# A nanobody against a chitooligosaccharide deacetylase

A lysine stands on one of the helices of this site, offering a long hydrocarbon stem for nonpolar contact and a charged tip for hydrogen bonds. It belongs to the target, a chitooligosaccharide deacetylase from Alphaproteobacteria, and the binder is a nanobody (VHH). All structures here are computed, and each outcome reflects a prediction about the interface, with no affinity measured.

Target sequence: MAEPPSDGASPLTGRVLLVSSAADIVLRPHEVILTFDDGPKPGTTDSIVKTLNAYGVKATFLMVGSMALRHPDIVRSVFLSGNTVGTHTFDHQDLSKLDPDAALDDIQRGEDAVRKALAPIGAEPSPFFRFPYLAQTKVLRADLTLSGRIALGAQLDSDDYFTSTPDRLLRRILKGLDRTGSGIILMHDIHARTAKMLPDLLQELEARGYTVVQLVYRDAPFLGVPLRTATNGTR

Starting nanobody: QVQLVESGGGLVQPRGSLRLSCAASGFTDDIFLMSWYRQAPGKEREMVSTITTVTGSTNYSDSVKGRFTISRDNAKNTVYLHMNSLKPEDTAVYYCNAITFDGDPWGQGTQVTVSS

Numbering runs sequentially along each chain and follows no antibody scheme. The lysine is the target's K196, and the nanobody's CDR1 and CDR2 both reach it. CDR2 also meets the target's D200 and Q203, while CDR3 lies against target residues G43, T44, S47, K50 and T51. Every edit is in the nanobody. Each mutant is made from, and compared with, the best design so far, called the reference.

## F32D and T55H

The mutant carrying F32D and T55H scores far below the reference. In CDR1, F32 rests against the target's S47, A195 and K196, and in CDR2, T55 hydrogen-bonds to the target's D200. The mutant cannot be placed reliably, so its contacts are unknown. A charge in a partly nonpolar spot or the loss of the threonine hydroxyl could each be responsible.

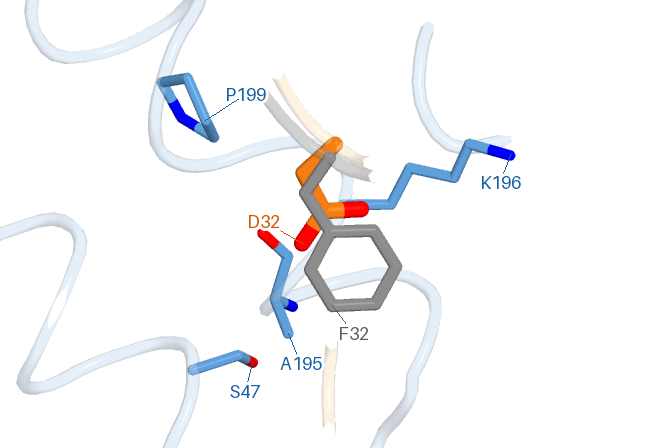
F32D overlaid on the reference pose near the target's S47, A195 and K196, with the old side chain gray, the new one orange and target residues blue. Each close-up shows one of several predicted models, with close polar atoms joined by dashes; some don't hold up in repeat predictions, and the text doesn't count them.

## F32Y and I99S

Pairing F32Y with I99S also scores far below the reference. Tyrosine adds a hydroxyl to the ring at 32, while serine removes most of the CDR3 side chain that lies along the target's S47, K50 and T51. No dependable pose emerges. Crowding at one position and lost nonpolar contact at the other are both plausible.

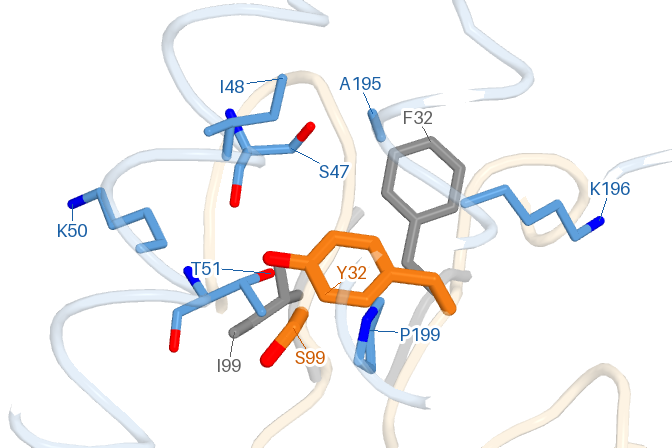
F32Y and I99S overlaid on the reference pose, with the target's S47, K50, T51, A195 and K196.

## G56N and T58S

With G56N and T58S in CDR2, the design scores far below the reference. G56 only grazes the target's D200, and T58 bonds to the target's Q203 through its backbone, which serine could also do. These contacts do not explain why the binding mode becomes uncertain, though the loop may need the backbone freedom of glycine.

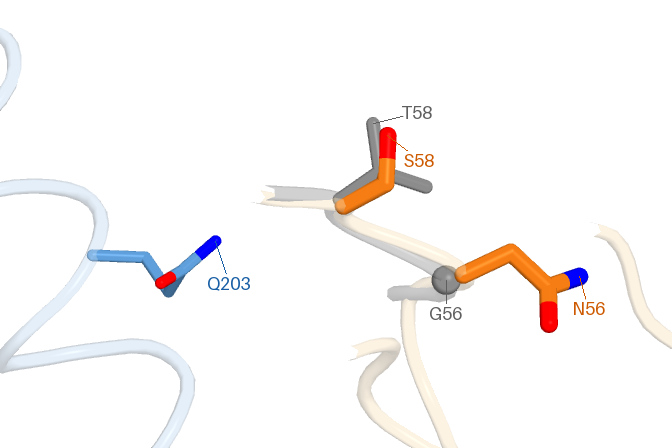
G56N and T58S overlaid on the reference pose beside the target's Q203.

## G56K and S57R

G56K and S57R together score far below the reference. Two long, positive side chains replace the glycine and a serine that hydrogen-bonds to the target's Q203. Although the target has acidic residues nearby, the prediction finds no settled placement. Charge complementarity may be of little use if the loop loses its shape or fit.

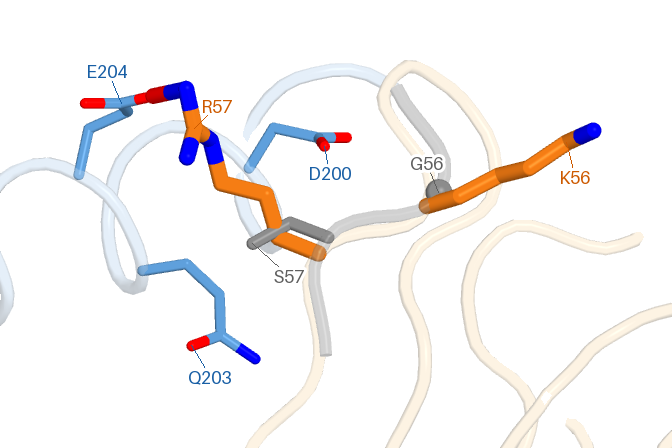
S57R and G56K with the target's D200, Q203 and E204.

## S57T and D104Y

The combination of S57T and D104Y scores far below the reference. Threonine keeps the hydroxyl that S57 offers to the target's Q203 but adds a branch. In CDR3, tyrosine removes the charge behind D104's salt bridge to the target's K50 and adds a bulky ring. With the pose unresolved, neither edit can be singled out.

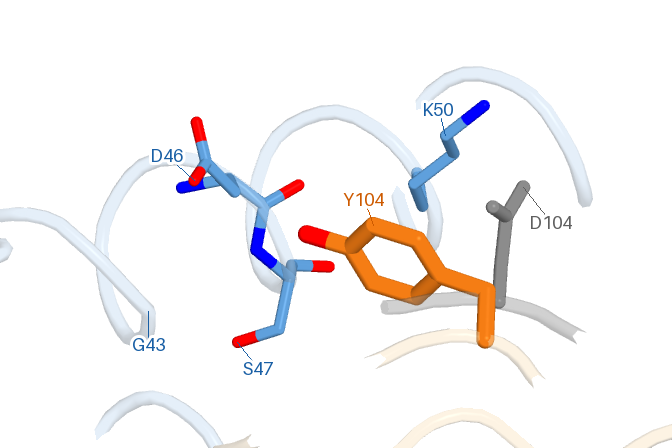
D104Y near the target's G43, D46, S47 and K50.

## T50S

On its own, T50S scores far below the reference. The nanobody's T50, in CDR2, makes only marginal contact with the target's Y55 and Q203, yet removing its methyl group leaves no trustworthy pose. The contacts do not account for this; the methyl may help orient the hydroxyl or support the loop.

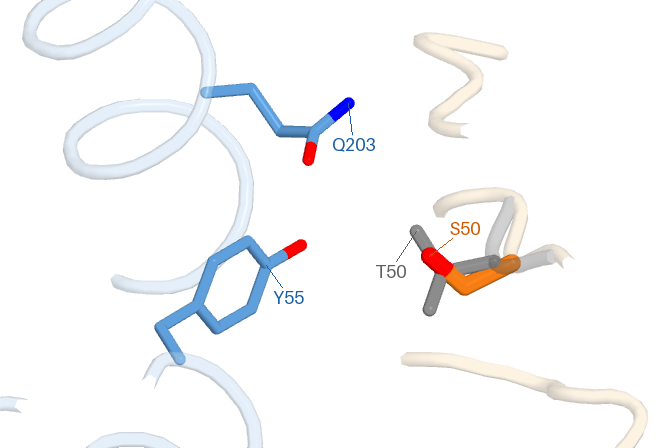
T50S overlaid on the reference pose next to the target's Y55 and Q203.

## I31V and D104Q

The mutant with I31V and D104Q scores above the reference. In CDR1, V31 brushes the target's K196 much as isoleucine does. Q104 stays against the target's K50 but, being neutral, gives up the salt bridge, so that ion pair is evidently dispensable here. The contacts reveal no clear source for the gain, and neither edit can take the credit alone. Both are carried forward in the new reference.

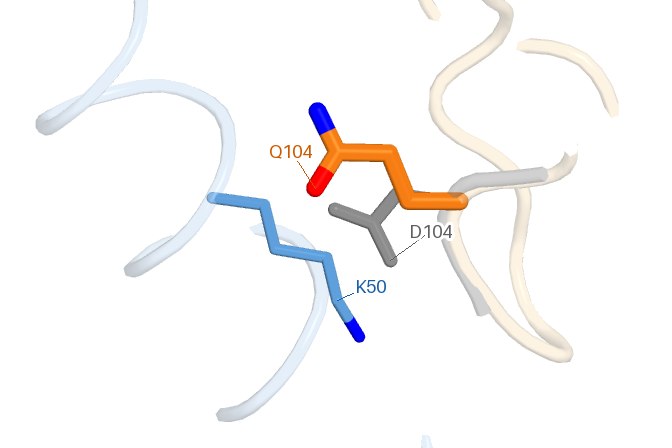
D104Q beside the target's K50.

## T52S

T52S scores far below the reference. In CDR2, T52 fits against the target's P199, D200 and Q203 and hydrogen-bonds to D200. Serine retains the hydroxyl, but the mutant cannot be positioned with confidence. The methyl probably matters, both filling space and restricting where the hydroxyl points.

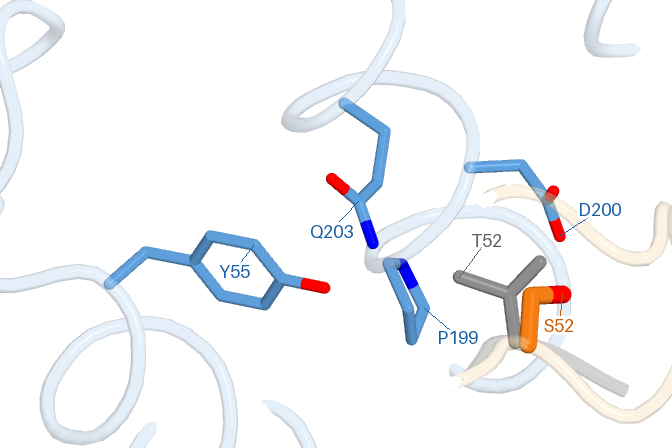
T52S overlaid on the reference pose among the target's Y55, P199, D200 and Q203.

## F32N

The F32N mutant scores above the reference. Where phenylalanine simply leans on the target's S47, A195 and K196, asparagine hydrogen-bonds to S47 and K196 while staying against the lysine. Elsewhere, the backbone of V31 gains a bond to K196, and the nanobody's F101 reaches the target's A192 and A195. The nanobody's V54 loses a backbone bond to the target's D200, and I99 leaves the target's T51.

A compact, neutral amide seems to serve these polar neighbors better than a ring does. The similarly sized aspartate in the earlier pair is charged, cannot donate a hydrogen bond and comes with a second edit. F32N joins the reference.

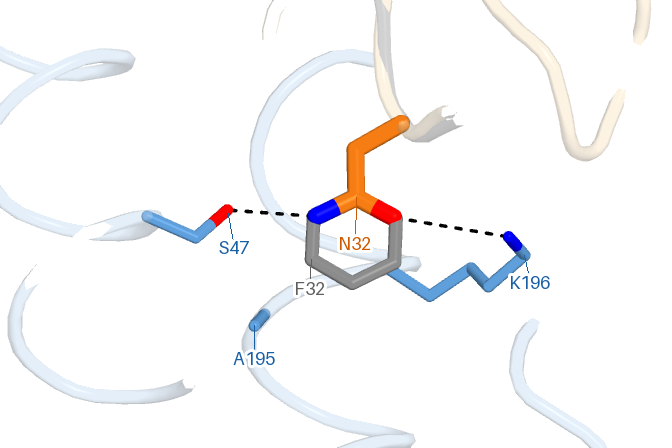
F32N with the target's S47, A195 and K196.

## F101N

With F101N, the design scores above the reference. In CDR3, F101 touches the target's G43, T44, A192 and A195, whereas asparagine keeps only G43. The gains appear in CDR2, where T53 now meets the target's K196 and V54 recovers its backbone bond to the target's D200, although N59 loses its bond to the target's E206. A smaller residue at 101 may let the rest of the nanobody seat better. The edit is kept.

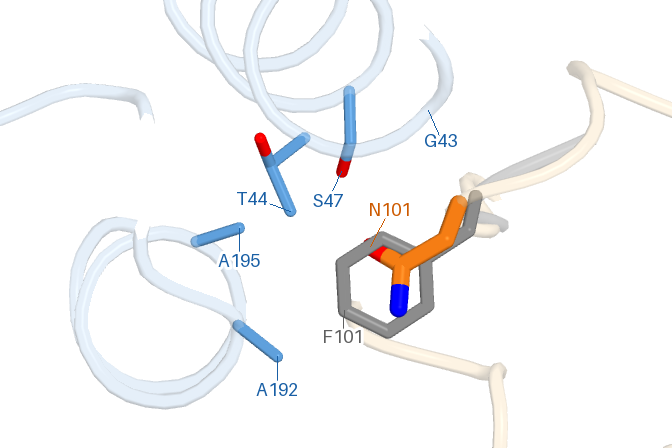
F101N near the target's G43, T44, S47, A192 and A195.

## N101Y

N101Y scores below the reference. Tyrosine keeps the contact with the target's G43 and adds a hydrogen bond to the backbone of the target's P42. The nanobody's N59 regains its bond to the target's E206, but T53 comes away from the target's K196. Both aromatic residues tried at 101 thus trail asparagine, suggesting that a ring here costs more in overall fit than it earns locally. N101 stays.

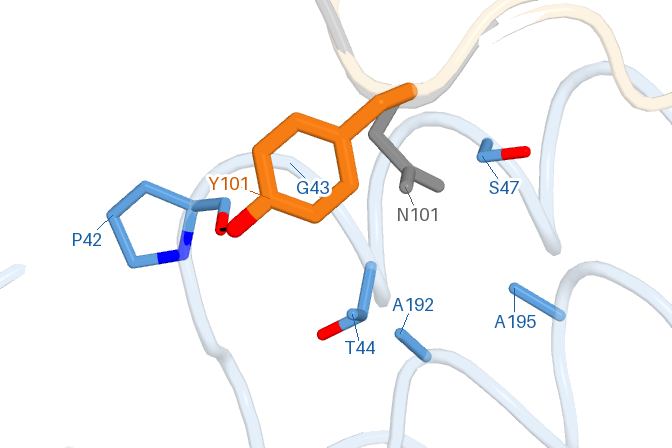
N101Y with the target's P42, G43, T44, A192 and A195.

## V31E and S57N

Together, V31E and S57N score far below the reference. V31 bonds to the target's K196 through its backbone, so a glutamate is not needed for that bond and may disturb the loop. Asparagine replaces the S57 hydroxyl that bonds to the target's Q203. No reliable pose is available to separate these effects.

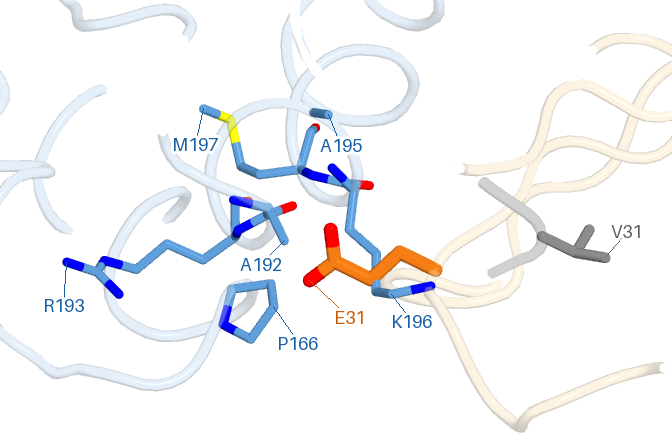
V31E overlaid on the reference pose near the target's P166, R193, K196 and M197.

## I99E

The single edit I99E scores far below the reference. Isoleucine lies against the target's S47 and K50. Glutamate might in principle pair with the lysine, but the model yields no convincing complex. The position probably needs nonpolar surface, a reading also consistent with the earlier mutant containing I99S.

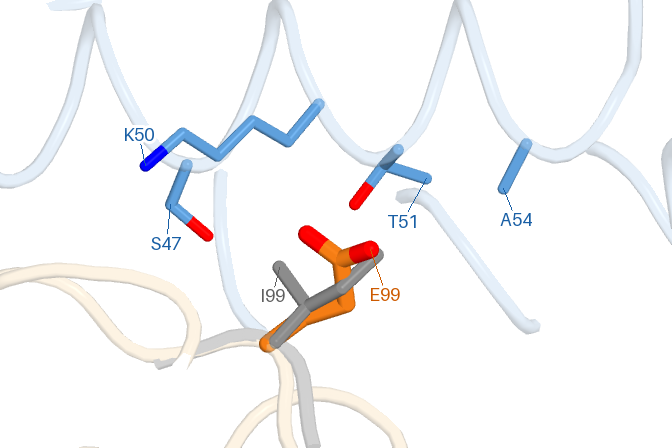
I99E beside the target's S47, K50, T51 and A54.

## T50Q and T52D

Introducing T50Q and T52D gives a mutant that scores far below the reference. In the reference, the nanobody's T50 now hydrogen-bonds to the target's Q203, and T52 to the target's D200. Glutamine demands more room, and aspartate would bring a negative charge next to D200. Either could explain why the pose is ill defined.

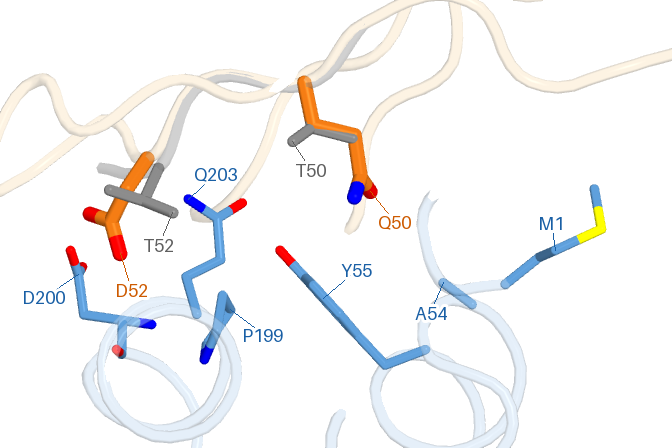
T50Q and T52D overlaid on the reference pose, with the target's Y55, P199, D200 and Q203.

## N59T

N59T scores about level with the reference. At the end of CDR2, N59 only skims the target's Q203 and E206, while threonine sits more firmly against Q203. The added contact brings no clear benefit, as might be expected at the rim of an interface. The reference keeps N59.

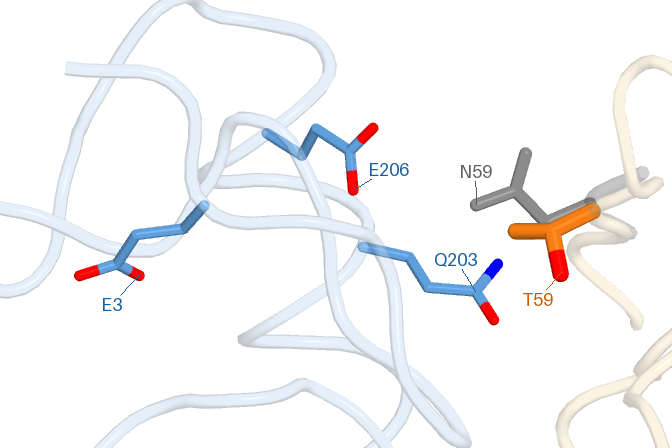
N59T near the target's E3, Q203 and E206.

## T52V

The T52V mutant scores far below the reference. Valine has nearly the shape of threonine but cannot hydrogen-bond to the target's D200, and the placement becomes unreliable. Since serine keeps the hydroxyl and also fares badly, this position appears to need both the hydroxyl and the branched shape.

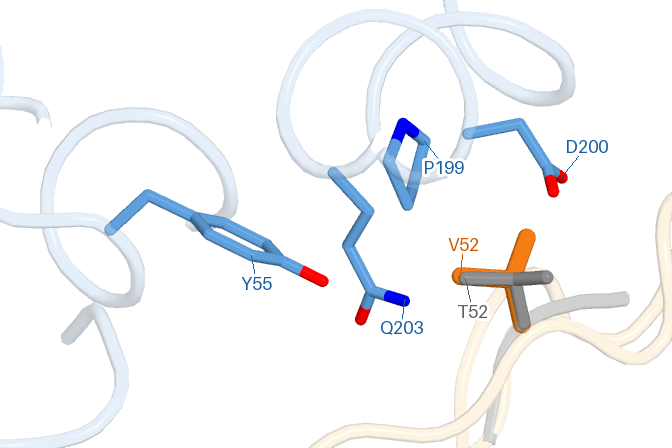
T52V overlaid on the reference pose among the target's Y55, P199, D200 and Q203.

## V54Y

V54Y scores far below the reference. Like valine, tyrosine touches the target's P166, D167 and K196 and keeps the backbone bond to D200, against which it now also presses. The pose shifts, however. The nanobody's T50 and S57 lose their hydrogen bonds to the target's Q203, with S57 merely resting against it, and T53 loses contact with K196. The ring seems to find room by displacing the rest of CDR2.

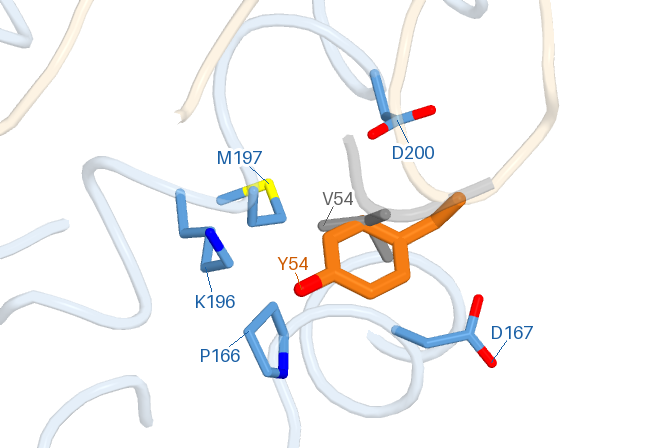
V54Y with the target's P166, D167, K196, M197 and D200.

## The resulting design

The best design carries I31V, F32N, F101N and D104Q. It scores far above the starting nanobody, and its interface is predicted with confidence.

Final nanobody: QVQLVESGGGLVQPRGSLRLSCAASGFTDDVNLMSWYRQAPGKEREMVSTITTVTGSTNYSDSVKGRFTISRDNAKNTVYLHMNSLKPEDTAVYYCNAITNDGQPWGQGTQVTVSS

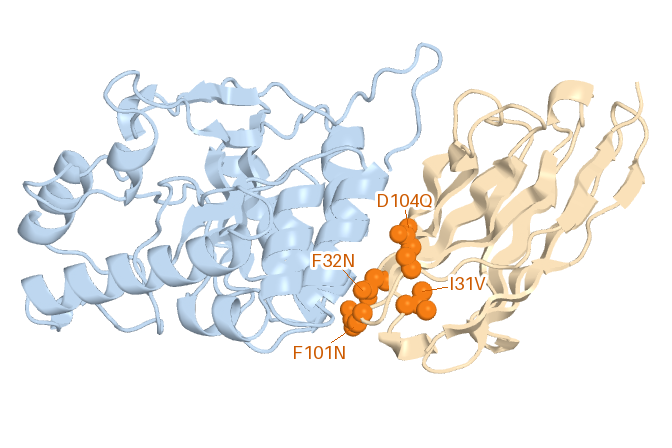
The whole final complex, with the target pale blue, the nanobody pale orange and the side chains that differ from the start as orange spheres.

## What this target wants from a binder

The predictions favor a binder that surrounds the target's K196. The nanobody's D29 and V31 supply backbone hydrogen bonds, T53 and V54 supply close contact, and a neutral amide at 32 links that lysine to the target's S47.

Along the target's D200 and Q203, they favor small hydroxyl-bearing side chains: the nanobody's T52 and T55 for the aspartate, and its T50 and S57 for the glutamine. The evidence is strongest for threonine at 52 and 50, where even serine scores far below. Positions 55 to 58 are changed only in paired edits, so their individual needs remain uncertain.

Nonpolar contact comes from the nanobody's L33, against the target's Y55 and P199, and from I99, against the target's S47 and K50. Asparagine is preferred at nanobody position 101, glutamine serves at 104 without a salt bridge, and 59 accepts asparagine or threonine. The predictions argue against aromatic rings at nanobody positions 32, 54 and 101, an acid at 99, and any added contact that disturbs the fit of CDR2 against the target's K196, D200 and Q203.